The binder, a nanobody, covers a surface made of a short helix, its neighbouring loops and an exposed strand. This surface belongs to a pyridoxamine 5-phosphate oxidase-related FMN-binding protein from Bacillota.

Target sequence: MELKEYFASVKGTGILSTADDKGVVNAAVYASPHCLEDGLVAFIMRPRKTHENIILNPSACFLFIEAGKMEGKRIYLTKVKEEKNSELLFSLRRHCKQDESERKEDLYLVFFKVDKVRNLVGDQEV

Starting nanobody: QWQLVESGGGLVQAGGSLRLSCTASGFTSSVGSRGWYRQTAGNEREWVAWIFAGGQTVYADSVKGRFTISRDNAKNTVYLQMNSLKPEDTAVYYCAADVVDRDTREQYEYWGQGTPVTVSS

Co-folded model of the target and the binder:
């Protein structure tokens, strides 16, 4: 199943793990990524620790736990580019509360290449 | 404040090479990632190549294998070596930096003034 179809049909909890340039790790709750053309995935980030880390270190891992069971995916990512306060970013947030788009805080649409997908549980590499 | 100054643009024939330079001056307490965008008339800026604090590099598909980003930390300079140039590479090339100030933890985006590159057929 393609990641786009998977995240469209499967509900769960996502955690995006990042590290700075010294390897200090961070993990934060994130919604499922926006799956784009060319196999890229994107997350909308506030200017917080996750974004600070990804500025310094392009590596990330998105851990997704399916609702109600211990199944899901670990998705290994490399940042390729980002857009600050772009039109595409705000179009992807049309289903969010309106007052978030009017805050003074900058938002970043961060694009990733998918390096590897593994099941949540088990050591089988794919 | 970071200031970014590009150099090395110009006119070159298709198949040729150019090397762009971007020298940064400013904050000594900041760290960042740096890279290149380009812009053709009437279009949005297009991401080209990026180098991160740890030395990892990423490239747009359109330039992969032809362009190489590198850096000289002693000179605070980032380079874009552009080989096998095509007329489609004609653009204004902008150096950029995404920076985290380690003292304040504020995040900043800096841009150079741009350096034009023309690739004639």
């Amino acid at each position: 199943m393609e990641l786009k179809e998977y995240f469209a049909s499967v509900k769960g909890t996502g955690i995006l793990s990042t590290a700075d340039d010294k390897g200090v790790v961070n993990a934060a709750v994130y919604a499922s990524p926006h799956c784009l053309e060319d196999g890229l995935v994107a997350f909308i980030m506030r200017p917080r620790k996750t974004h600070e880390n990804i500025i310094l270190n392009p590596s990330a891992c998105f851990l997704f736990i399916e609702a109600g069971k211990m199944e899901g995916k670990r998705i290994y990512l490399t940042k390729v580019k980002e857009e600050k306060n772009s039109e595409l970013l705000f179009s992807l947030r049309r289903h969010c509360k309106q007052d978030e788009s009017e805050r003074k805080e900058d938002l970043y649409l961060v694009f990733f290449k998918v390096d590897k997908v593994r099941n949540l549980v088990g050591d089988q590499e794919v | 404040q970071w200031q970014l100054v590009e150099s090395g643009g110009g006119l070159v024939q298709a198949g040729g090479s150019l090397r762009l330079s971007c020298t940064a001056s400013g904050f000594t307490s900041s760290v960042g990632s740096r890279g290149w965008y380009r812009q053709t008339a009437g279009n949005e800026r297009e991401w080209v190549a990026w180098i991160f604090a740890g030395g990892q590099t990423v490239y747009a598909d359109s330039v992969k294998g032809r362009f190489t980003i590198s850096r000289d930390n002693a000179k605070n300079t980032v380079y874009l070596q552009m080989n096998s140039l095509k007329p489609e590479d004609t653009a204004v090339y902008y150096c950029a930096a995404d920076v985290v100030d380690r003292d304040t933890r504020e995040q900043y985006e800096y841009w150079g003034q741009g350096t034009p590159v023309t690739v004639s057929s």

The target's helix includes H51, E52, I55 and L56, its strand runs through T78 to K84, and its loops supply D21, P47 and P58. Numbering is sequential along each chain and follows no antibody scheme. All structures and binding outcomes here are computed, not measured. Each round applies swaps to the best design so far.

## Round 1

Problem: Is this binder improved by S29->N/V31->T/F52->Y/R105->S?

Solution: It appears not; predicted binding worsens greatly. Beforehand, V31 in CDR1 rests on target L56, F52 in CDR2 covers target I55 to P58 and K79, R105 in CDR3 grazes target E52, and S29 has no steady partner. The variant cannot be placed reliably, and no single swap can be blamed. The starting design stays.

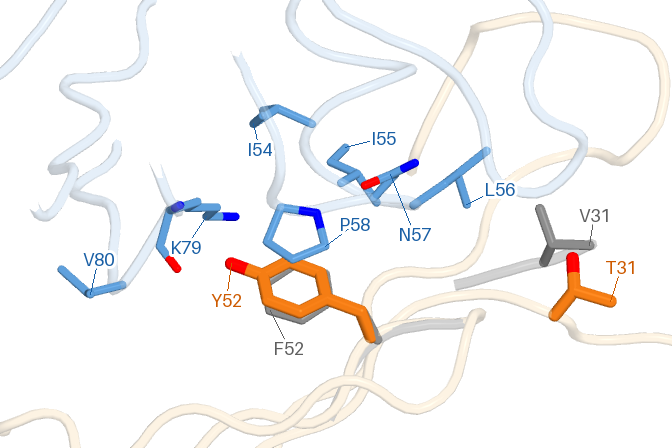
F52->Y and V31->T overlaid on the earlier pose near target I55, L56 and P58, with old side chains gray, new ones orange and target residues blue. Only one of the repeated predictions is pictured each time, with dashes for its possible hydrogen bonds; a bond that most other predictions lack is treated as absent in the text.

## Round 2

Problem: If you try F52->Y/Q56->H/V58->T/D98->S, what outcome do you anticipate?

Solution: A predicted improvement, and all four swaps carry forward. In CDR2, Y52 and H56 keep their predecessors' contacts, while T58 only brushes target V80, which valine lies against. In CDR3, S98 still meets target I55 but removes a negative charge near target E82. Relief of that repulsion is a plausible cause, though it is not tested alone.

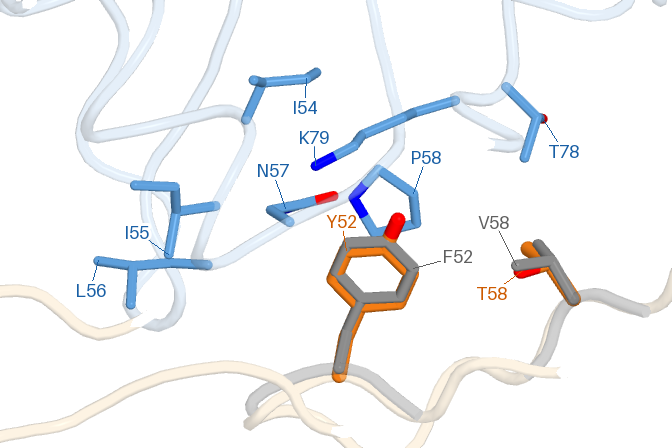
F52->Y and V58->T with target I55, L56, P58 and K79.

## Round 3

Problem: After R105->S, does binding to the target go down?

Solution: Yes, predicted binding falls sharply. In the best design so far, binder R105 forms a salt bridge with target E52, despite lying near target K49. Serine is short and uncharged, so losing that pairing may explain why no reliable binding position emerges. R105 stays.

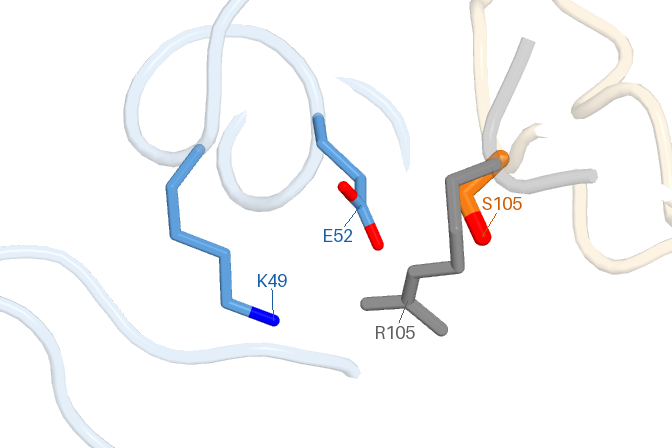
R105->S overlaid on the earlier pose, beside target K49 and E52.

## Round 4

Problem: Is this binder improved by A53->P?

Solution: It appears so; predicted binding improves. Alanine at this CDR2 position touches target D21, and proline reaches target L56 as well. Its ring probably fills the space better and may stiffen the loop. P53 is kept.

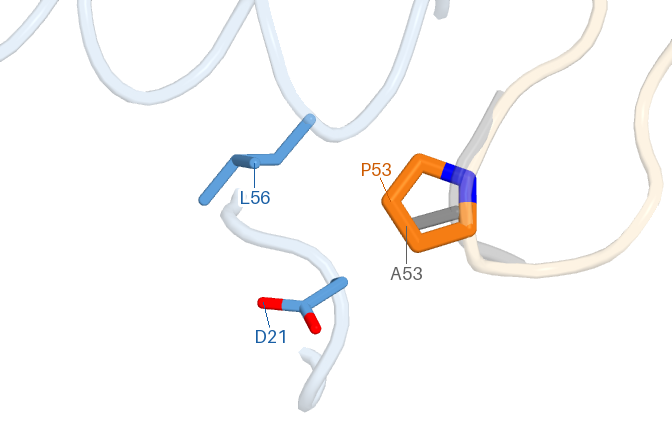
A53->P with target D21 and L56.

## Round 5

Problem: What do you anticipate from V31->I/G32->N/S33->Q/P53->Y?

Solution: A large predicted decline, so none is kept. Binder V31, G32 and P53 sit around target L56, and S33 hydrogen-bonds to the backbone of target I55. Every replacement is larger, which suggests crowding, but the variant has no dependable pose to confirm it.

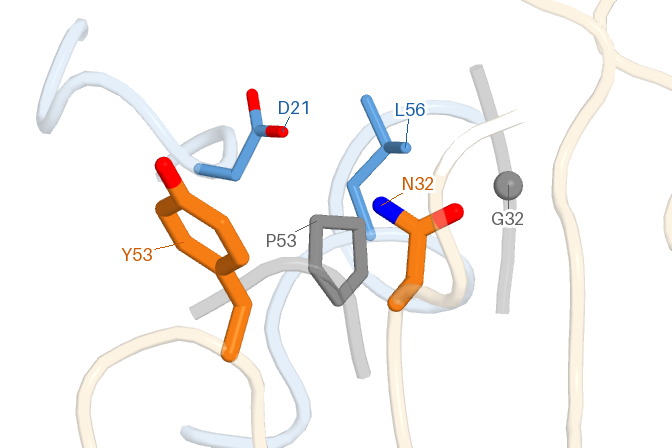
P53->Y and G32->N with target D21 and L56.

## Round 6

Problem: With P53 now in the binder, does R105->S lower binding?

Solution: Yes, predicted binding again drops steeply, with no trustworthy placement. The swap removes the same salt bridge to target E52, and the proline evidently does not compensate. R105 stays.

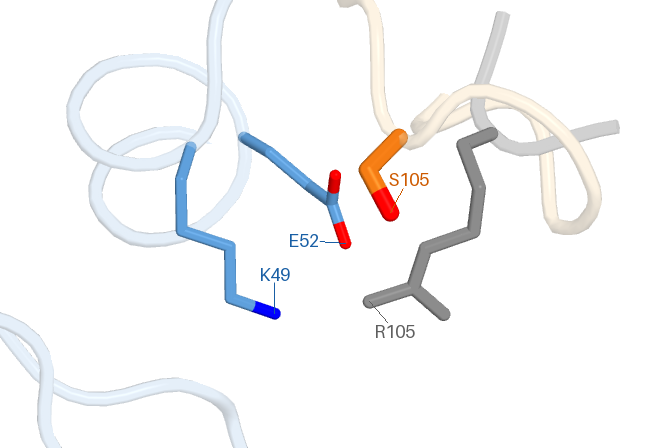
R105->S superimposed on the earlier pose, with target K49 and E52.

## Round 7

Problem: Is this binder improved by G54->R/H56->Q?

Solution: It appears so; modelled binding strengthens, and both swaps carry forward. In CDR2, G54 has no steady contact, whereas R54 lies against target D21 and hydrogen-bonds to its backbone. Position 56 returns to glutamine and still rests on target P58. The added reach at 54 may help, though the two swaps are not separated.

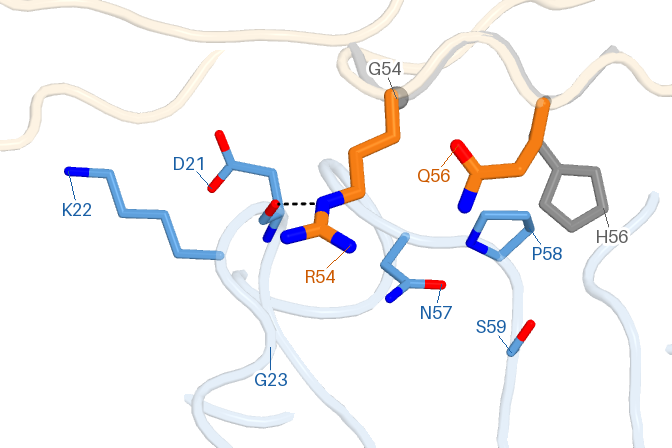
H56->Q and G54->R with target D21, N57 and P58.

## Round 8

Problem: If you try S33->A/Q107->F, what do you expect?

Solution: A predicted decline, and both are dropped. A33 cannot make serine's hydrogen bond to target I55. In CDR3, F107 still fits against target P47, E52 and I55, but lacks glutamine's hydrogen bonds to target H51 and the R48 backbone. Binder W47 and E109 also lose polar links to the target strand. Nonpolar contact seems a poor substitute for these bonds.

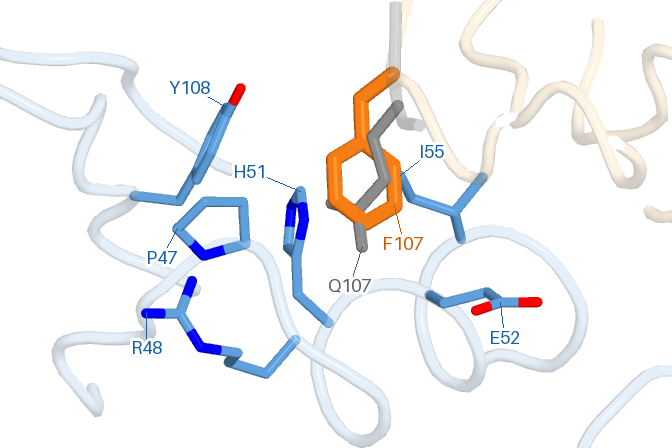
Q107->F with target P47, R48, H51, E52 and I55.

## Round 9

Problem: After G32->A, does binding go down?

Solution: No, it is predicted to stay about level. Glycine and alanine both merely graze target L56, so the extra methyl in CDR1 seems tolerated without adding anything. G32 stays.

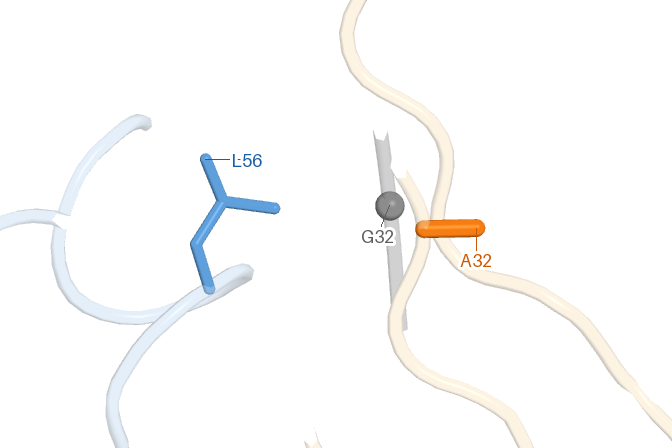
G32->A beside target L56.

## Round 10

Problem: Is this binder improved by R54->E/V99->I?

Solution: It appears not; predicted binding is far worse, and neither is kept. Glutamate puts a negative charge where arginine meets target D21, so repulsion is plausible. However, the variant has no reliable pose, and an effect from CDR3 position 99, where valine only skims target I55, cannot be excluded.

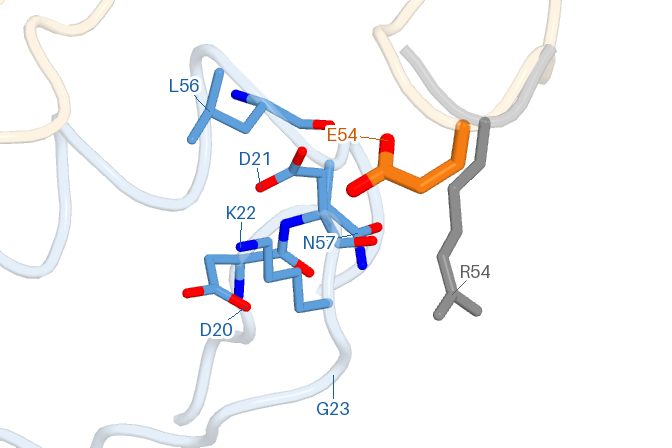
R54->E overlaid on the earlier pose, near target D20, D21 and K22.

## Round 11

Problem: What outcome do you anticipate from V31->T/V99->R?

Solution: A decline in computed binding, so both valines stay. The more polar T31 loosens contact with target L56, while R99, like valine, hardly reaches target I55. Binder V100 also loses target L56, and binder E109 loses its bonds to target K84 and Y108. Poorer cover of L56 may contribute, but either swap could be responsible.

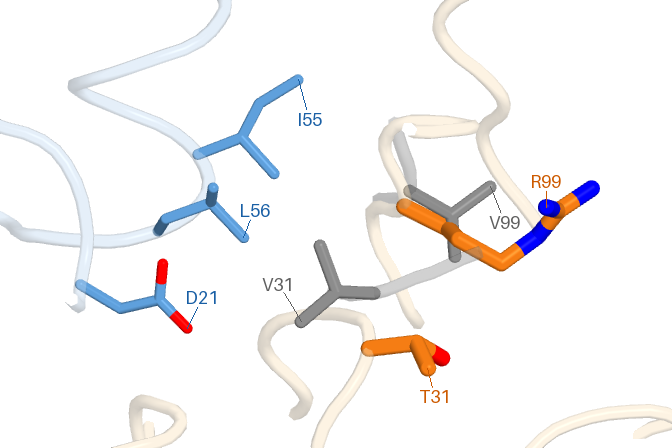
V31->T and V99->R with target D21, I55 and L56.

## Round 12

Problem: Does binding fall after G32->W/S33->W/P53->W/R54->H?

Solution: Yes, the predicted fall is large, and the set is discarded. The original residues lie against or near target I55, L56 and D21. Three tryptophans probably overfill this space, although no credible complex emerges to show it.

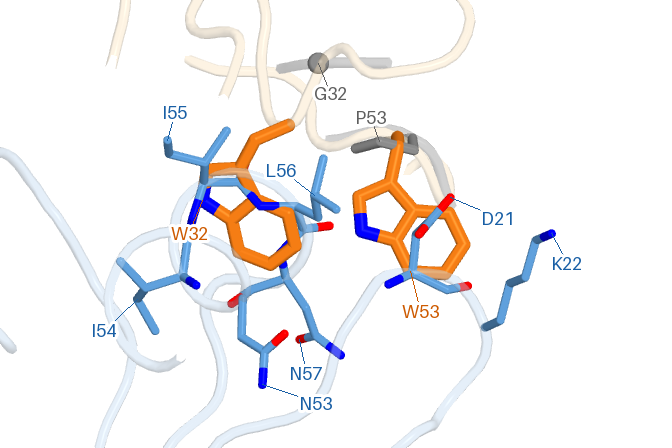
P53->W and G32->W overlaid on the earlier pose, near target D21, I55 and L56.

## Round 13

Problem: Is this binder improved by R54->H/V99->Y?

Solution: It appears not; predicted binding worsens, and neither is kept. H54 trades target D21 for contact with target N57, and Y99 still only brushes target I55. Binder E109 loses its bonds to target K84 and Y108, as in round 11, hinting that a large residue at 99 disturbs CDR3.

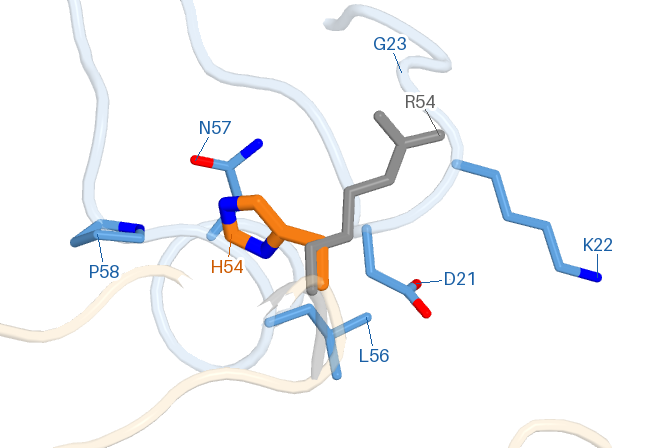
R54->H with target D21, L56 and N57.

## Round 14

Problem: If you try S33->Y/V100->H, what do you anticipate?

Solution: A large predicted decline, so both are dropped. Y33 touches target I55 and bonds to it backbone to backbone. In CDR3, H100 gains a hydrogen bond to target E52 but gives up valine's contact with target I55 and L56. Binder V31 and S98 also lose their hold on the helix, while binder W50 meets target K79 and K81. The added bulk seems to shift the binder off the helix's nonpolar face.

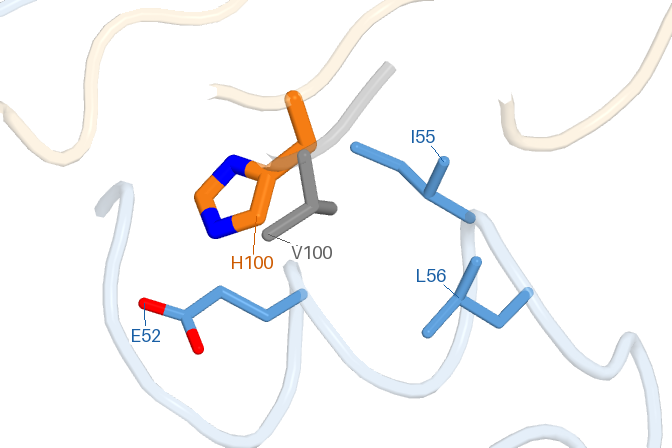
V100->H with target E52, I55 and L56.

## Round 15

Problem: After S33->W/Q56->L/V100->L/Q107->K, does binding go down?

Solution: Yes, predicted binding goes far down, and none carries forward. W33 behaves like Y33, and binder L56 keeps target P58. L100 loses target I55 and L56, while K107 bonds to the target's P47 backbone instead of R48 and H51. Binder W47 and E109 lose polar links to the strand. Bulk at 33 and 100 is again a suspect, but is not isolated.

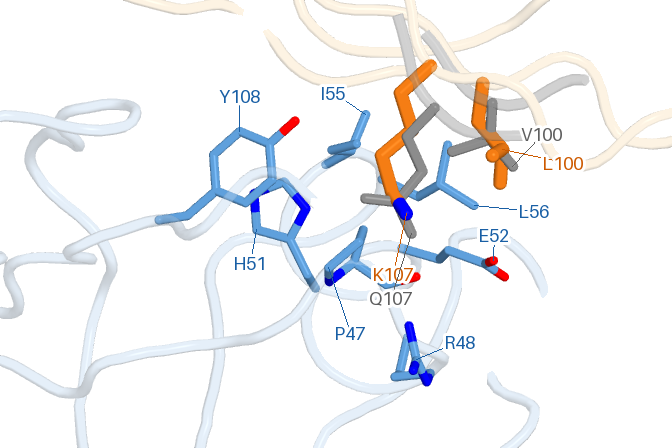
Q107->K and V100->L with target P47, H51, E52, I55 and L56.

## Round 16

Problem: Is this binder improved by R54->H alone?

Solution: It appears not; predicted binding is essentially unchanged, and R54 stays. Histidine again exchanges target D21 for N57, so arginine's hydrogen bond seems replaceable. This points to V99->Y as the likely liability in round 13.

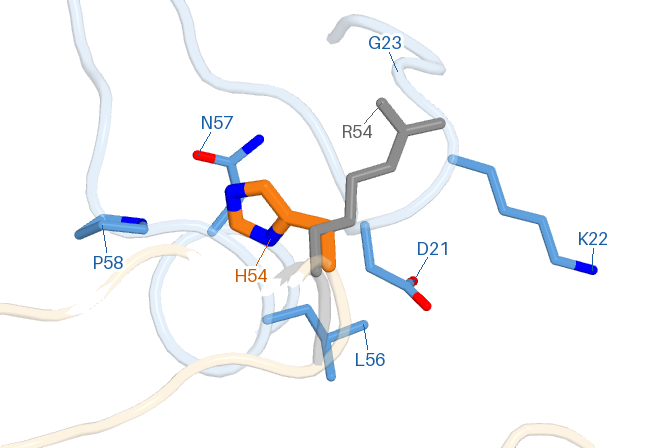
R54->H with target D21, N57 and P58.

## What the predictions favor

The best design overall carries F52->Y/A53->P/G54->R/V58->T/D98->S and is predicted to bind far better than the start.

Final sequence: QWQLVESGGGLVQAGGSLRLSCTASGFTSSVGSRGWYRQTAGNEREWVAWIYPRGQTTYADSVKGRFTISRDNAKNTVYLQMNSLKPEDTAVYYCAASVVDRDTREQYEYWGQGTPVTVSS

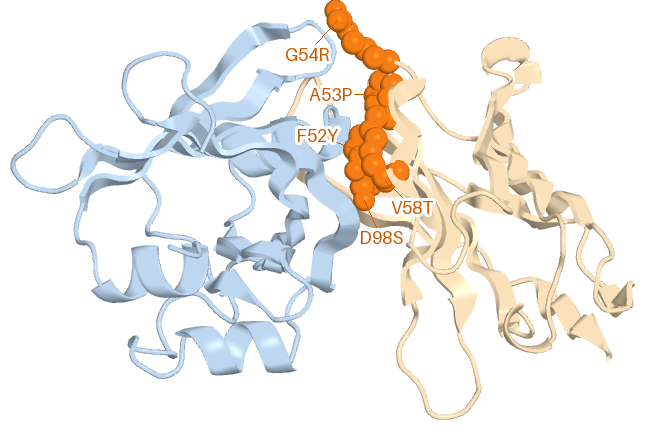
The whole final complex, with the target pale blue, the binder pale orange and side chains that differ from the start as orange spheres.

The predictions favor a close fit around target I55 and L56, with compact nonpolar side chains at binder 31, 53 and 100, an aromatic ring at 52, and small residues at 32 and 33. Neutral serine at binder 98 appears to suit the neighbourhood of acidic target E82, and arginine or histidine serves at binder 54.

Polar links surround this core. Binder S33 bonds to the backbone of target I55, Q107 to target R48 and H51, framework W47 to the backbone of target V80, and E109 to target K84 and Y108. Keeping binder R105 is also favored, although its salt bridge is not among the final design's steady contacts.

The predictions disfavor serine at binder 105. On the less certain evidence of combined swaps, they also disfavor bulky residues at 32, 33, 53, 99 and 100, a negative charge at 54, and giving up the hydrogen bonds of S33 and Q107.